# Side-chain changes in a nanobody against UPF0367 protein ssl1972

Target, the bacterial UPF0367 protein ssl1972: MISIDLTLKYSPMPVSVQRKEKDGAEALYQTIVTAMQGDRPQVLELTCEKQTEKKVAIMSDQISAVIVSEKDGAASAGKVPGFAALGQIVNQG

Starting binder, a 115-residue nanobody (VHH): QLQLVESGGGLVQAGGSMRLSCAASRNIILDVMGWHRQAPGKQRELVAKILLGKIDYADSVKGRFTISRDNTKNTVYLQMNSLKVEDTAVYYCAAYNVASIRSYWGQGTQVTVSS

A model of the two together, with the target as the first chain:
């Protein structure tokens, strides 16, 4: 499992969601970074692949840091990585 | 929640051009937006997708189709040039939200290319 951890400007409580695959985690990281660079606040709804009932909504201008770290063995072997893999998953689902 | 509505389909002669539009009910800047198509008796296939400026095309449409987005209008486009009879299909707009892990589909628009 790969953890995506967010810190908030005005809250000591960190936010954490997990992804099973490195490509999905990288895509989420890039999306969050892009949202942090934006000139308008946006609501980001985050879900977790390990805690499937977890839902988090965060305003993009309240994020102070985003951290990607490996918690448990993440698997990416033999898969089509990155943007293409995510598109194929949407098409098959 | 996200609703997607396709438009711009219809009948066109081979060699012609057509532009499809997909109107989204909310901001889509952080979604993977894509076009899929399904010809009669065939499986649905990815045509093109776009996320944060990254674009990917199916080999069968490279050089002929262009995906683009206007984030101020929450709209995604598919410009289809040099159309062939084998491009005849129902074209679907799709969205995939990387943060929430949710997929959304439009109802589709028919494109028919006549010889």
């Amino acid at each position: 499992m790969i953890s995506i951890d967010l810190t908030l400007k005005y809250s000591p409580m960190p936010v954490s969601v997990q992804r099973k695959e490195k490509d999905g985690a990288e895509a989420l990281y890039q999306t969050i970074v892009t949202a942090m660079q934006g000139d308008r606040p946006q609501v980001l709804e985050l879900t977790c692949e390990k805690q499937t009932e977890k839902k988090v909504a965060i305003m993009s201008d309240q994020i102070s840091a985003v951290i990607v770290s490996e918690k448990d063995g993440a698997a990416s072997a033999g898969k089509v990585p990155g943007f293409a893999a995510l598109g194929q998953i949407v098409n098959q689902g | 929640q996200l609703q997607l509505v396709e438009s711009g389909g219809g009948l066109v002669q081979a060699g012609g051009s057509m532009r499809l539009s997909c109107a989204a009910s909310r901001n889509i800047i952080l979604d993977v937006m894509g076009w899929h198509r399904q010809a009669p008796g065939k499986q649905r296939e990815l045509v093109a997708k776009i996320l944060l400026g990254k674009i990917d095309y199916a080999d069968s449409v490279k050089g002929r189709f262009t995906i683009s987005r206007d984030n101020t209008k929450n709209t995604v486009y598919l410009q289809m040039n040099s159309l062939k009879v084998e491009d005849t299909a129902v074209y679907y707009c799709a969205a995939y939200n990387v943060a929430s892990i949710r997929s959304y589909w439009g109802q589709g628009t028919q494109v028919t290319v006549s010889s």

Nothing here was measured in a lab, so all structures and effects on binding are computational predictions. Residues are numbered sequentially along each chain, without an antibody numbering scheme.

The site had three parts. A target helix carrying Ala27, Leu28, Thr31 and Thr34 met side chains from all three CDRs. Target strand residues Arg19 and Glu45, with Thr47 and Glu49 in the adjoining loop, faced CDR3. The stretch from target Phe83 onward lay against CDR2 and several other binder residues.

Each trial made one change to the parent, meaning the best design up to that point, and was compared with that parent.

## CDR3 and CDR1 against the strands and helix

Scoring I101P suggested poorer binding to the target. In the parent, Ile101 of CDR3 rested against target Arg19 and Glu49, but the proline variant could not be placed reliably. Proline restricts the backbone and removes its NH, so it may have distorted the loop right beside binder Ala99 and Ser100, whose main chain hydrogen-bonded to the target. Ile101 stayed.

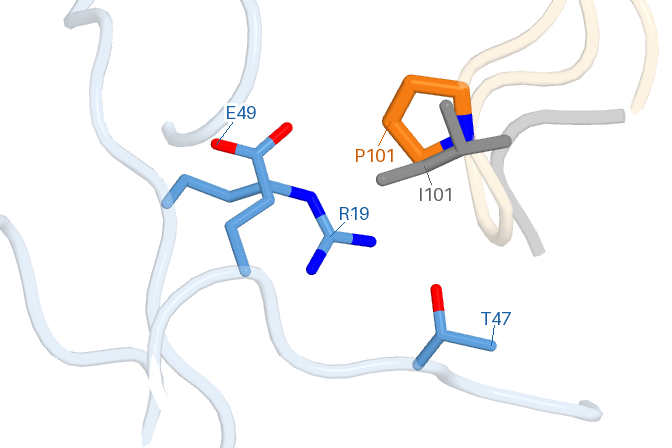
I101P is shown with the old side chain in gray, the new one in orange, and target Arg19, Thr47 and Glu49 in blue. Here and below, any dashes link polar atoms that lie close in one sampled model; the text counts only contacts that most of the models share.

A note on I101N: predicted binding stayed about where it was. Asparagine gave up the isoleucine's packing against target Arg19 and Glu49 and hydrogen-bonded to Glu49 instead. A neutral polar side chain of similar size apparently made a roughly even trade in these charged surroundings. The change was not carried forward.

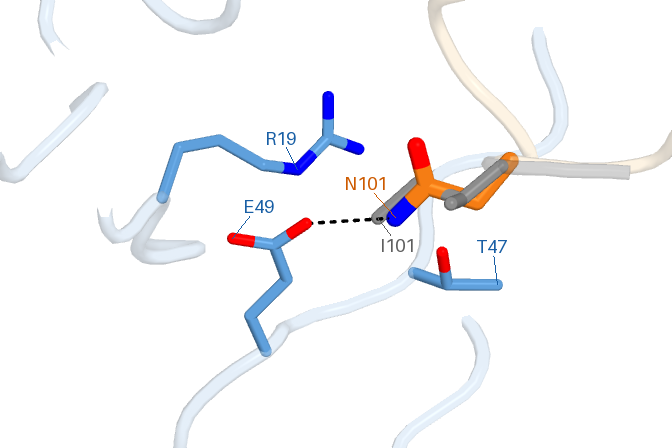
I101N is shown beside target Arg19, Thr47 and Glu49.

The predicted effect of L30V on binding was detrimental. Leu30 in CDR1 lay against Thr31 and Thr34 of the target helix, and no trustworthy complex emerged with valine. Valine is a carbon shorter and branches closer to the backbone, so it may have fitted the helix surface less well despite being hydrophobic too. Leucine was kept.

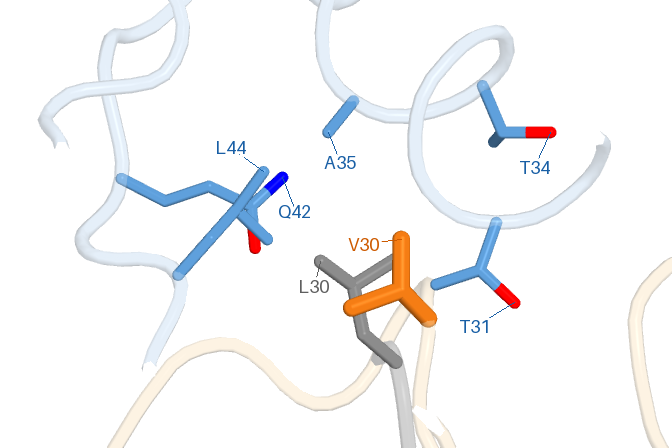
L30V appears with target Thr31, Thr34, Ala35, Gln42 and Leu44.

Scoring A99Y pointed to weaker predicted binding. Ala99 in CDR3 worked through its backbone, which hydrogen-bonded to target Arg19 and to the main chain of target Thr47. With tyrosine, the binder's position was uncertain. A plausible reading is that the ring could not be accommodated while the backbone stayed close enough to make those bonds. Ala99 remained.

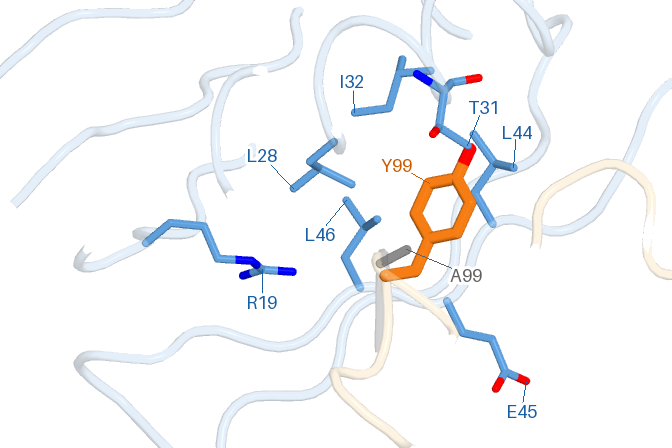
A99Y is drawn among target residues including Arg19, Leu28, Leu44 and Leu46.

## Both ends of CDR3 and the edge of CDR2

As for Y96H, predicted binding went up. Tyr96, at the start of CDR3, had touched target Leu86, and histidine touched both Ala85 and Leu86. Elsewhere, binder Leu30 picked up target Ala35, binder Val32 reached target Leu86, and binder Val98 met target Thr31, although binder Lys49 lost its hydrogen bond to the backbone of target Ala84. The spread of these gains suggests that the smaller ring let the nanobody settle more snugly. The Y96H variant became the parent.

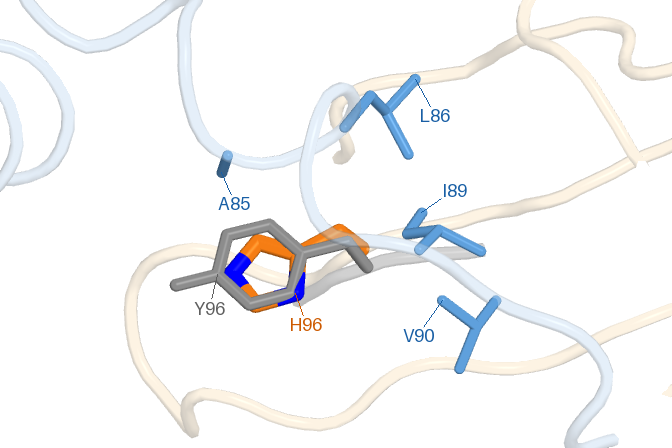
Y96H is shown with target Ala85, Leu86, Ile89 and Val90.

The computed effect of I101Y on binding was unfavorable. Like isoleucine, tyrosine lay against target Arg19 and Glu49, and it also hydrogen-bonded to both and reached target Pro81. Next door, a backbone hydrogen bond to target Thr47 shifted from binder Ser100 to Ala99. These contacts do not explain the decline, a useful reminder that a busier interface need not be a better one. The parent kept Ile101.

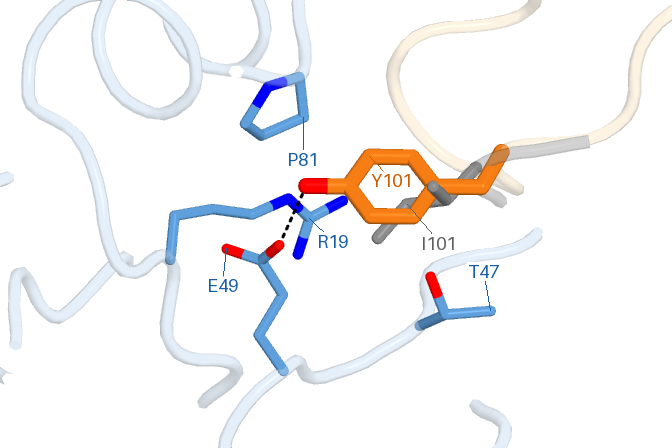
I101Y appears alongside target Arg19, Thr47, Glu49 and Pro81.

Scoring K54W suggested essentially unchanged binding. Lys54 in CDR2 leaned on target Phe83, and tryptophan held that contact while extending to target Gln30. Meanwhile, binder His96 lost touch with target Leu86. The gain and loss may have offset each other, and lysine was retained.

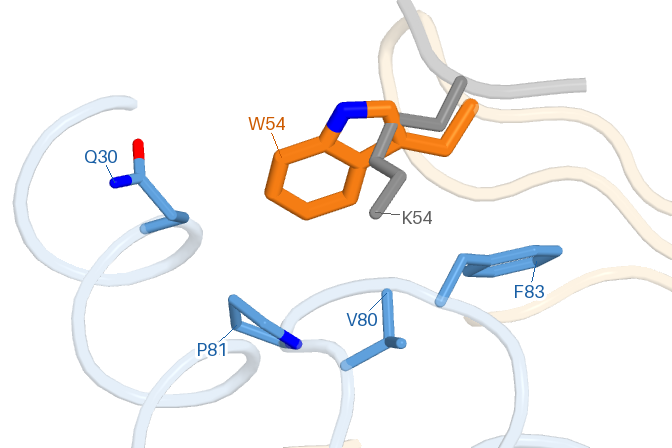
K54W is drawn with target Gln30, Val80, Pro81 and Phe83.

## The middle of CDR3 along the target strand

With A99N, predicted binding fell sharply. The parent's Ala99 backbone was bonded to target Arg19 and Thr47, whereas the variant had no dependable docked arrangement. Target Leu28, Leu44 and Leu46 lay near this side chain, so asparagine probably brought both extra bulk and a poorly satisfied amide into a tight, greasy spot. The change was dropped.

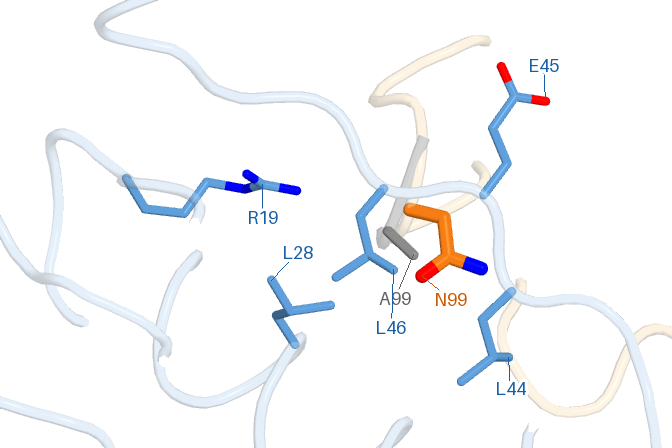
A99N is laid onto the earlier design's pose, with target Arg19, Leu28, Leu44, Glu45 and Leu46.

The effect of N97S on modelled binding was detrimental. Asn97 in CDR3 only grazed target Glu45, and serine made no consistent contact with the target. Its neighbor, binder Val98, also came away from target Thr31. Asparagine may therefore have mattered more for shaping the loop than for anything it touched directly, and it stayed in place.

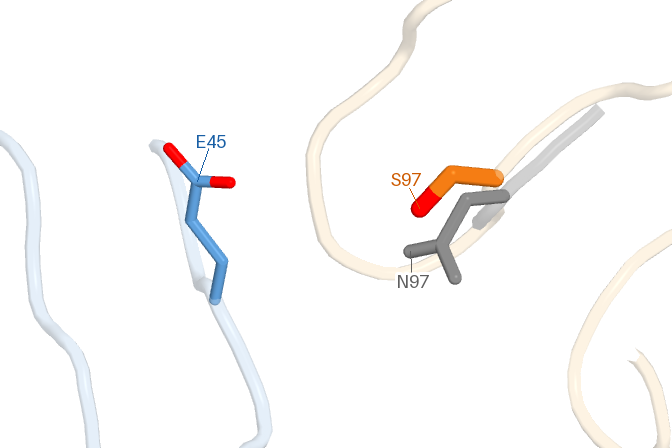
N97S is shown with target Glu45.

Scoring A99I suggested much poorer binding. The complex could not be modelled with confidence, leaving no clear counterpart to alanine's backbone bonds with target Arg19 and Thr47. Aromatic, polar and aliphatic replacements had now all fared worse than alanine, which points to limited room as the shared problem. Size alone did not set the penalty, though, since tyrosine cost less than either smaller residue. Ala99 was kept.

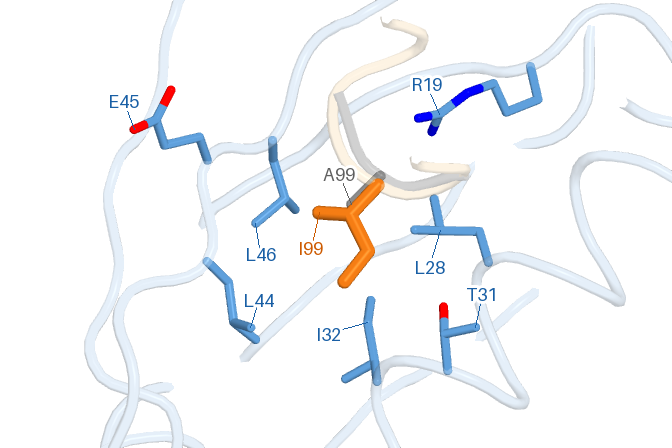
A99I appears among target residues including Arg19, Leu28, Ile32 and Leu46.

A note on I101D: predicted binding dropped steeply. Isoleucine's contacts with target Arg19 and Glu49 gave way to an uncertain placement of the binder. The useful comparison is asparagine, which has nearly the same shape as aspartate and was tolerated. Aspartate lacks its hydrogen-bond donor and adds a negative charge, so repulsion from target Glu49 is a likely cause, even with Arg19 nearby. The parent was unchanged.

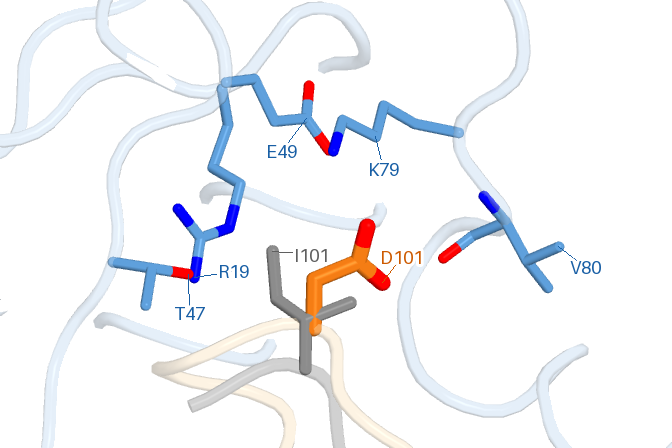
I101D is drawn with target Arg19, Thr47, Glu49, Lys79 and Val80.

The predicted effect of S100G on binding was strongly detrimental. Ser100 in CDR3 paired backbone to backbone with target Glu45, rested against that residue, and made a backbone hydrogen bond to target Thr47. The glycine variant gave no convincing complex. Glycine can form the same main-chain bonds in principle, so the loss may reflect a floppier loop or the missing side-chain contact. Serine stayed.

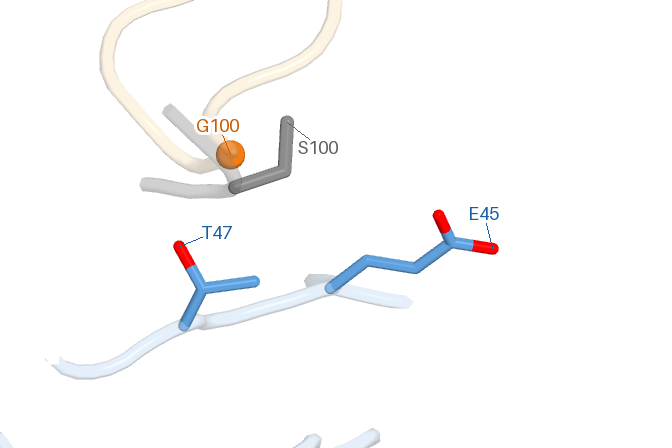
S100G is shown beside target Glu45 and Thr47.

## The Phe83 region and the helix face

Scoring D56Y suggested better binding to the target. Asp56 in CDR2 had touched target Phe83, and tyrosine covered both Phe83 and Ala84. Binder Lys49 also gained contact with target Ala84, recovered its hydrogen bond to that residue's backbone, and added one to the backbone of target Leu86. An aromatic ring probably suited this nonpolar patch better than a carboxylate, which is costly to pull out of water. The parent was now Y96H/D56Y.

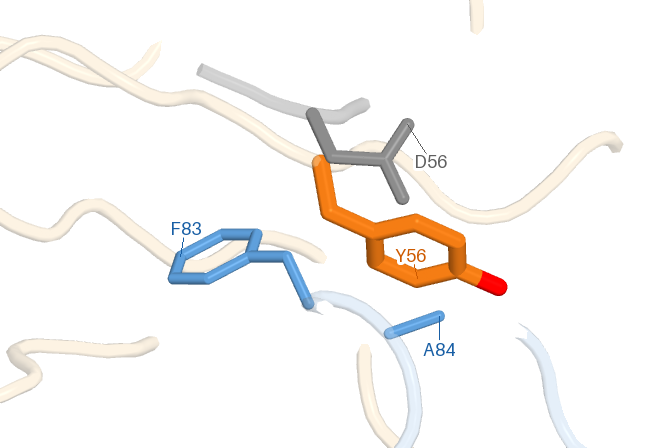
D56Y appears with target Phe83 and Ala84.

As for L30F, predicted binding went down. Binder Leu30 sat against target Thr31, Thr34 and Ala35, and phenylalanine kept those contacts while reaching target Gln42 and Leu44. However, binder Leu52 lost its contact with target Thr31, so the ring may have shifted how the helix met CDR2. Taken with L30V, this suggests a position sensitive to size and shape in both directions. Leu30 was retained.

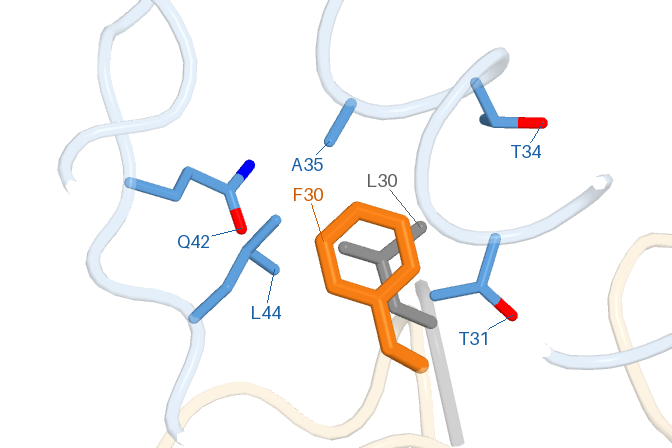
L30F is drawn with target Thr31, Thr34, Ala35, Gln42 and Leu44.

The computed effect of H96F on binding was unfavorable. In the current parent, His96 lay against target Gly87, and phenylalanine touched both Gly87 and Ile89. Binder framework residue Trp105 moved its contact from target Ile89 to Val90, and binder Ala99 lost contact with target Leu46. Histidine had now outranked both tyrosine and phenylalanine, consistent with a preference for its compact polar ring, and it was kept.

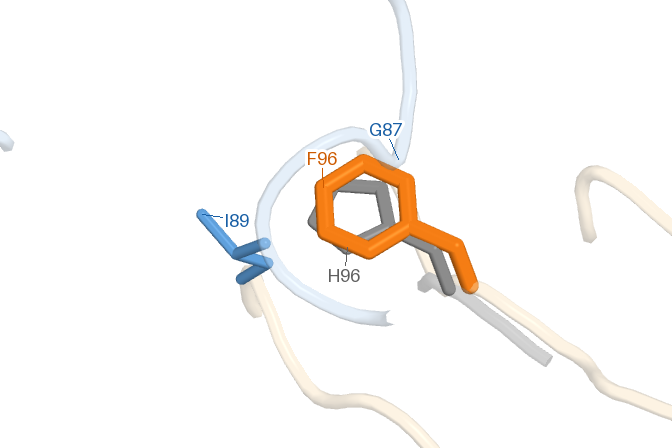
H96F is shown next to target Gly87 and Ile89.

Scoring K54P pointed to weaker predicted binding. Binder Lys54 only brushed target Phe83 in this parent, and proline had no lasting target contact. The larger difference was at binder Lys49, which lost its packing against target Phe83 and its hydrogen bonds to the backbone of Phe83 and Ala84. Since tryptophan had been tolerated at position 54, proline most likely acted by bending CDR2 and displacing Lys49. The change was discarded.

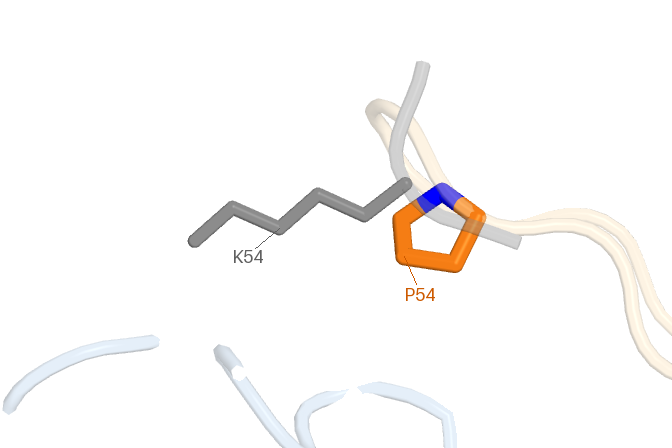
K54P is shown with no target residue close enough to be drawn.

## Contacts around target Glu45 and Phe83

With S100D, predicted binding went far down. Ser100 had held the CDR3 backbone against target Glu45 and Thr47, and the aspartate variant could not be positioned with any certainty. A carboxylate beside Glu45 would be expected to repel it, and the extra bulk may also have disturbed the backbone pairing. Serine remained in the parent.

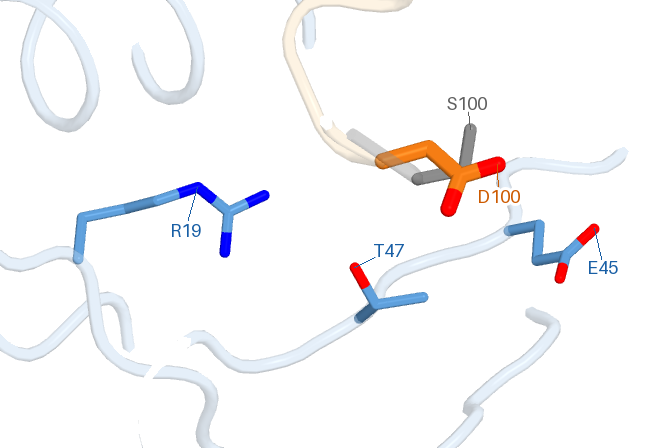
S100D is laid onto the earlier design's pose, with target Arg19, Glu45 and Thr47.

The predicted effect of L51F on binding was favorable. Leu51 in CDR2 had contacted only target Phe83, whereas phenylalanine spanned target Ala27, Phe83 and Leu86. The ring appears to have filled a hydrophobic space between the helix and the Phe83 region. That seemingly outweighed the contacts lost between binder Leu52 and target Thr31 and between binder Ala99 and target Leu46. The parent became Y96H/D56Y/L51F.

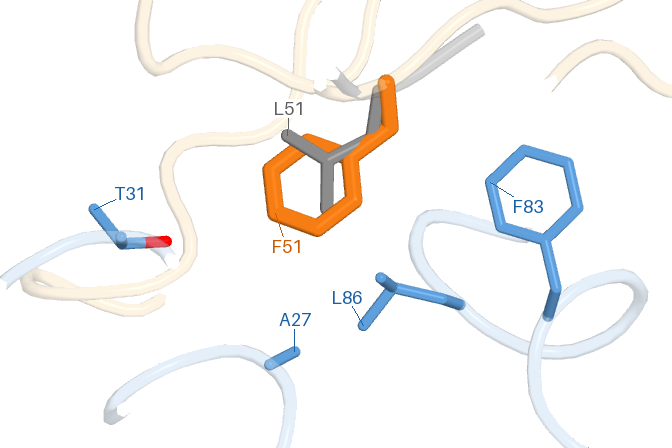
L51F appears with target Ala27, Thr31, Phe83 and Leu86.

Scoring R102N suggested poorer binding to the target. Arg102 in CDR3 formed a salt bridge with target Glu45 while also sitting near the positive charge of target Lys55. The shorter, neutral asparagine made no stable contact with the target. The salt bridge was apparently worth more than any relief from that repulsion, and arginine was kept.

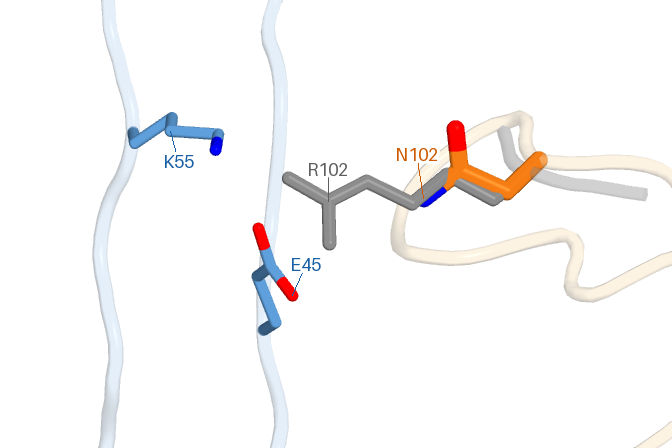
R102N is drawn with target Glu45 and Lys55.

## The interface as a whole

The best design overall was Y96H/D56Y/L51F. It was predicted to bind far better than the starting nanobody, with moderate confidence in the modelled interface.

Its sequence: QLQLVESGGGLVQAGGSMRLSCAASRNIILDVMGWHRQAPGKQRELVAKIFLGKIYYADSVKGRFTISRDNTKNTVYLQMNSLKVEDTAVYYCAAHNVASIRSYWGQGTQVTVSS

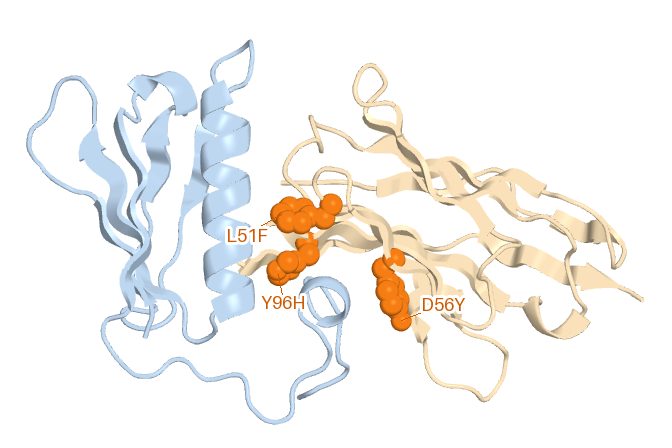
The whole final complex is shown with the target in pale blue, the binder in pale orange, and the side chains from Y96H/D56Y/L51F as orange spheres.

Around target Phe83, the predictions favored aromatic side chains in CDR2, with binder Phe51 bridging to the helix and Tyr56 covering target Phe83 and Ala84. Binder Lys49, never itself varied, hydrogen-bonded to the target backbone there. Binder position 54 accepted lysine or tryptophan but disfavored proline, and position 96 did better with histidine than with either larger ring. Against the helix, position 30 preferred leucine to both valine and phenylalanine.

Along the target strand, the predictions favored preserving the backbone pairing of CDR3. On the binder, that meant a small alanine at 99, serine at 100, and asparagine at 97 as a possible support for the loop. Position 101 suited a medium-sized, uncharged isoleucine or asparagine, and position 102 an arginine able to reach target Glu45. Proline and tyrosine at 101 were unfavorable, but the changes most worth avoiding were larger side chains at 99, glycine at 100, and aspartate at 100 or 101, beside the target's glutamates.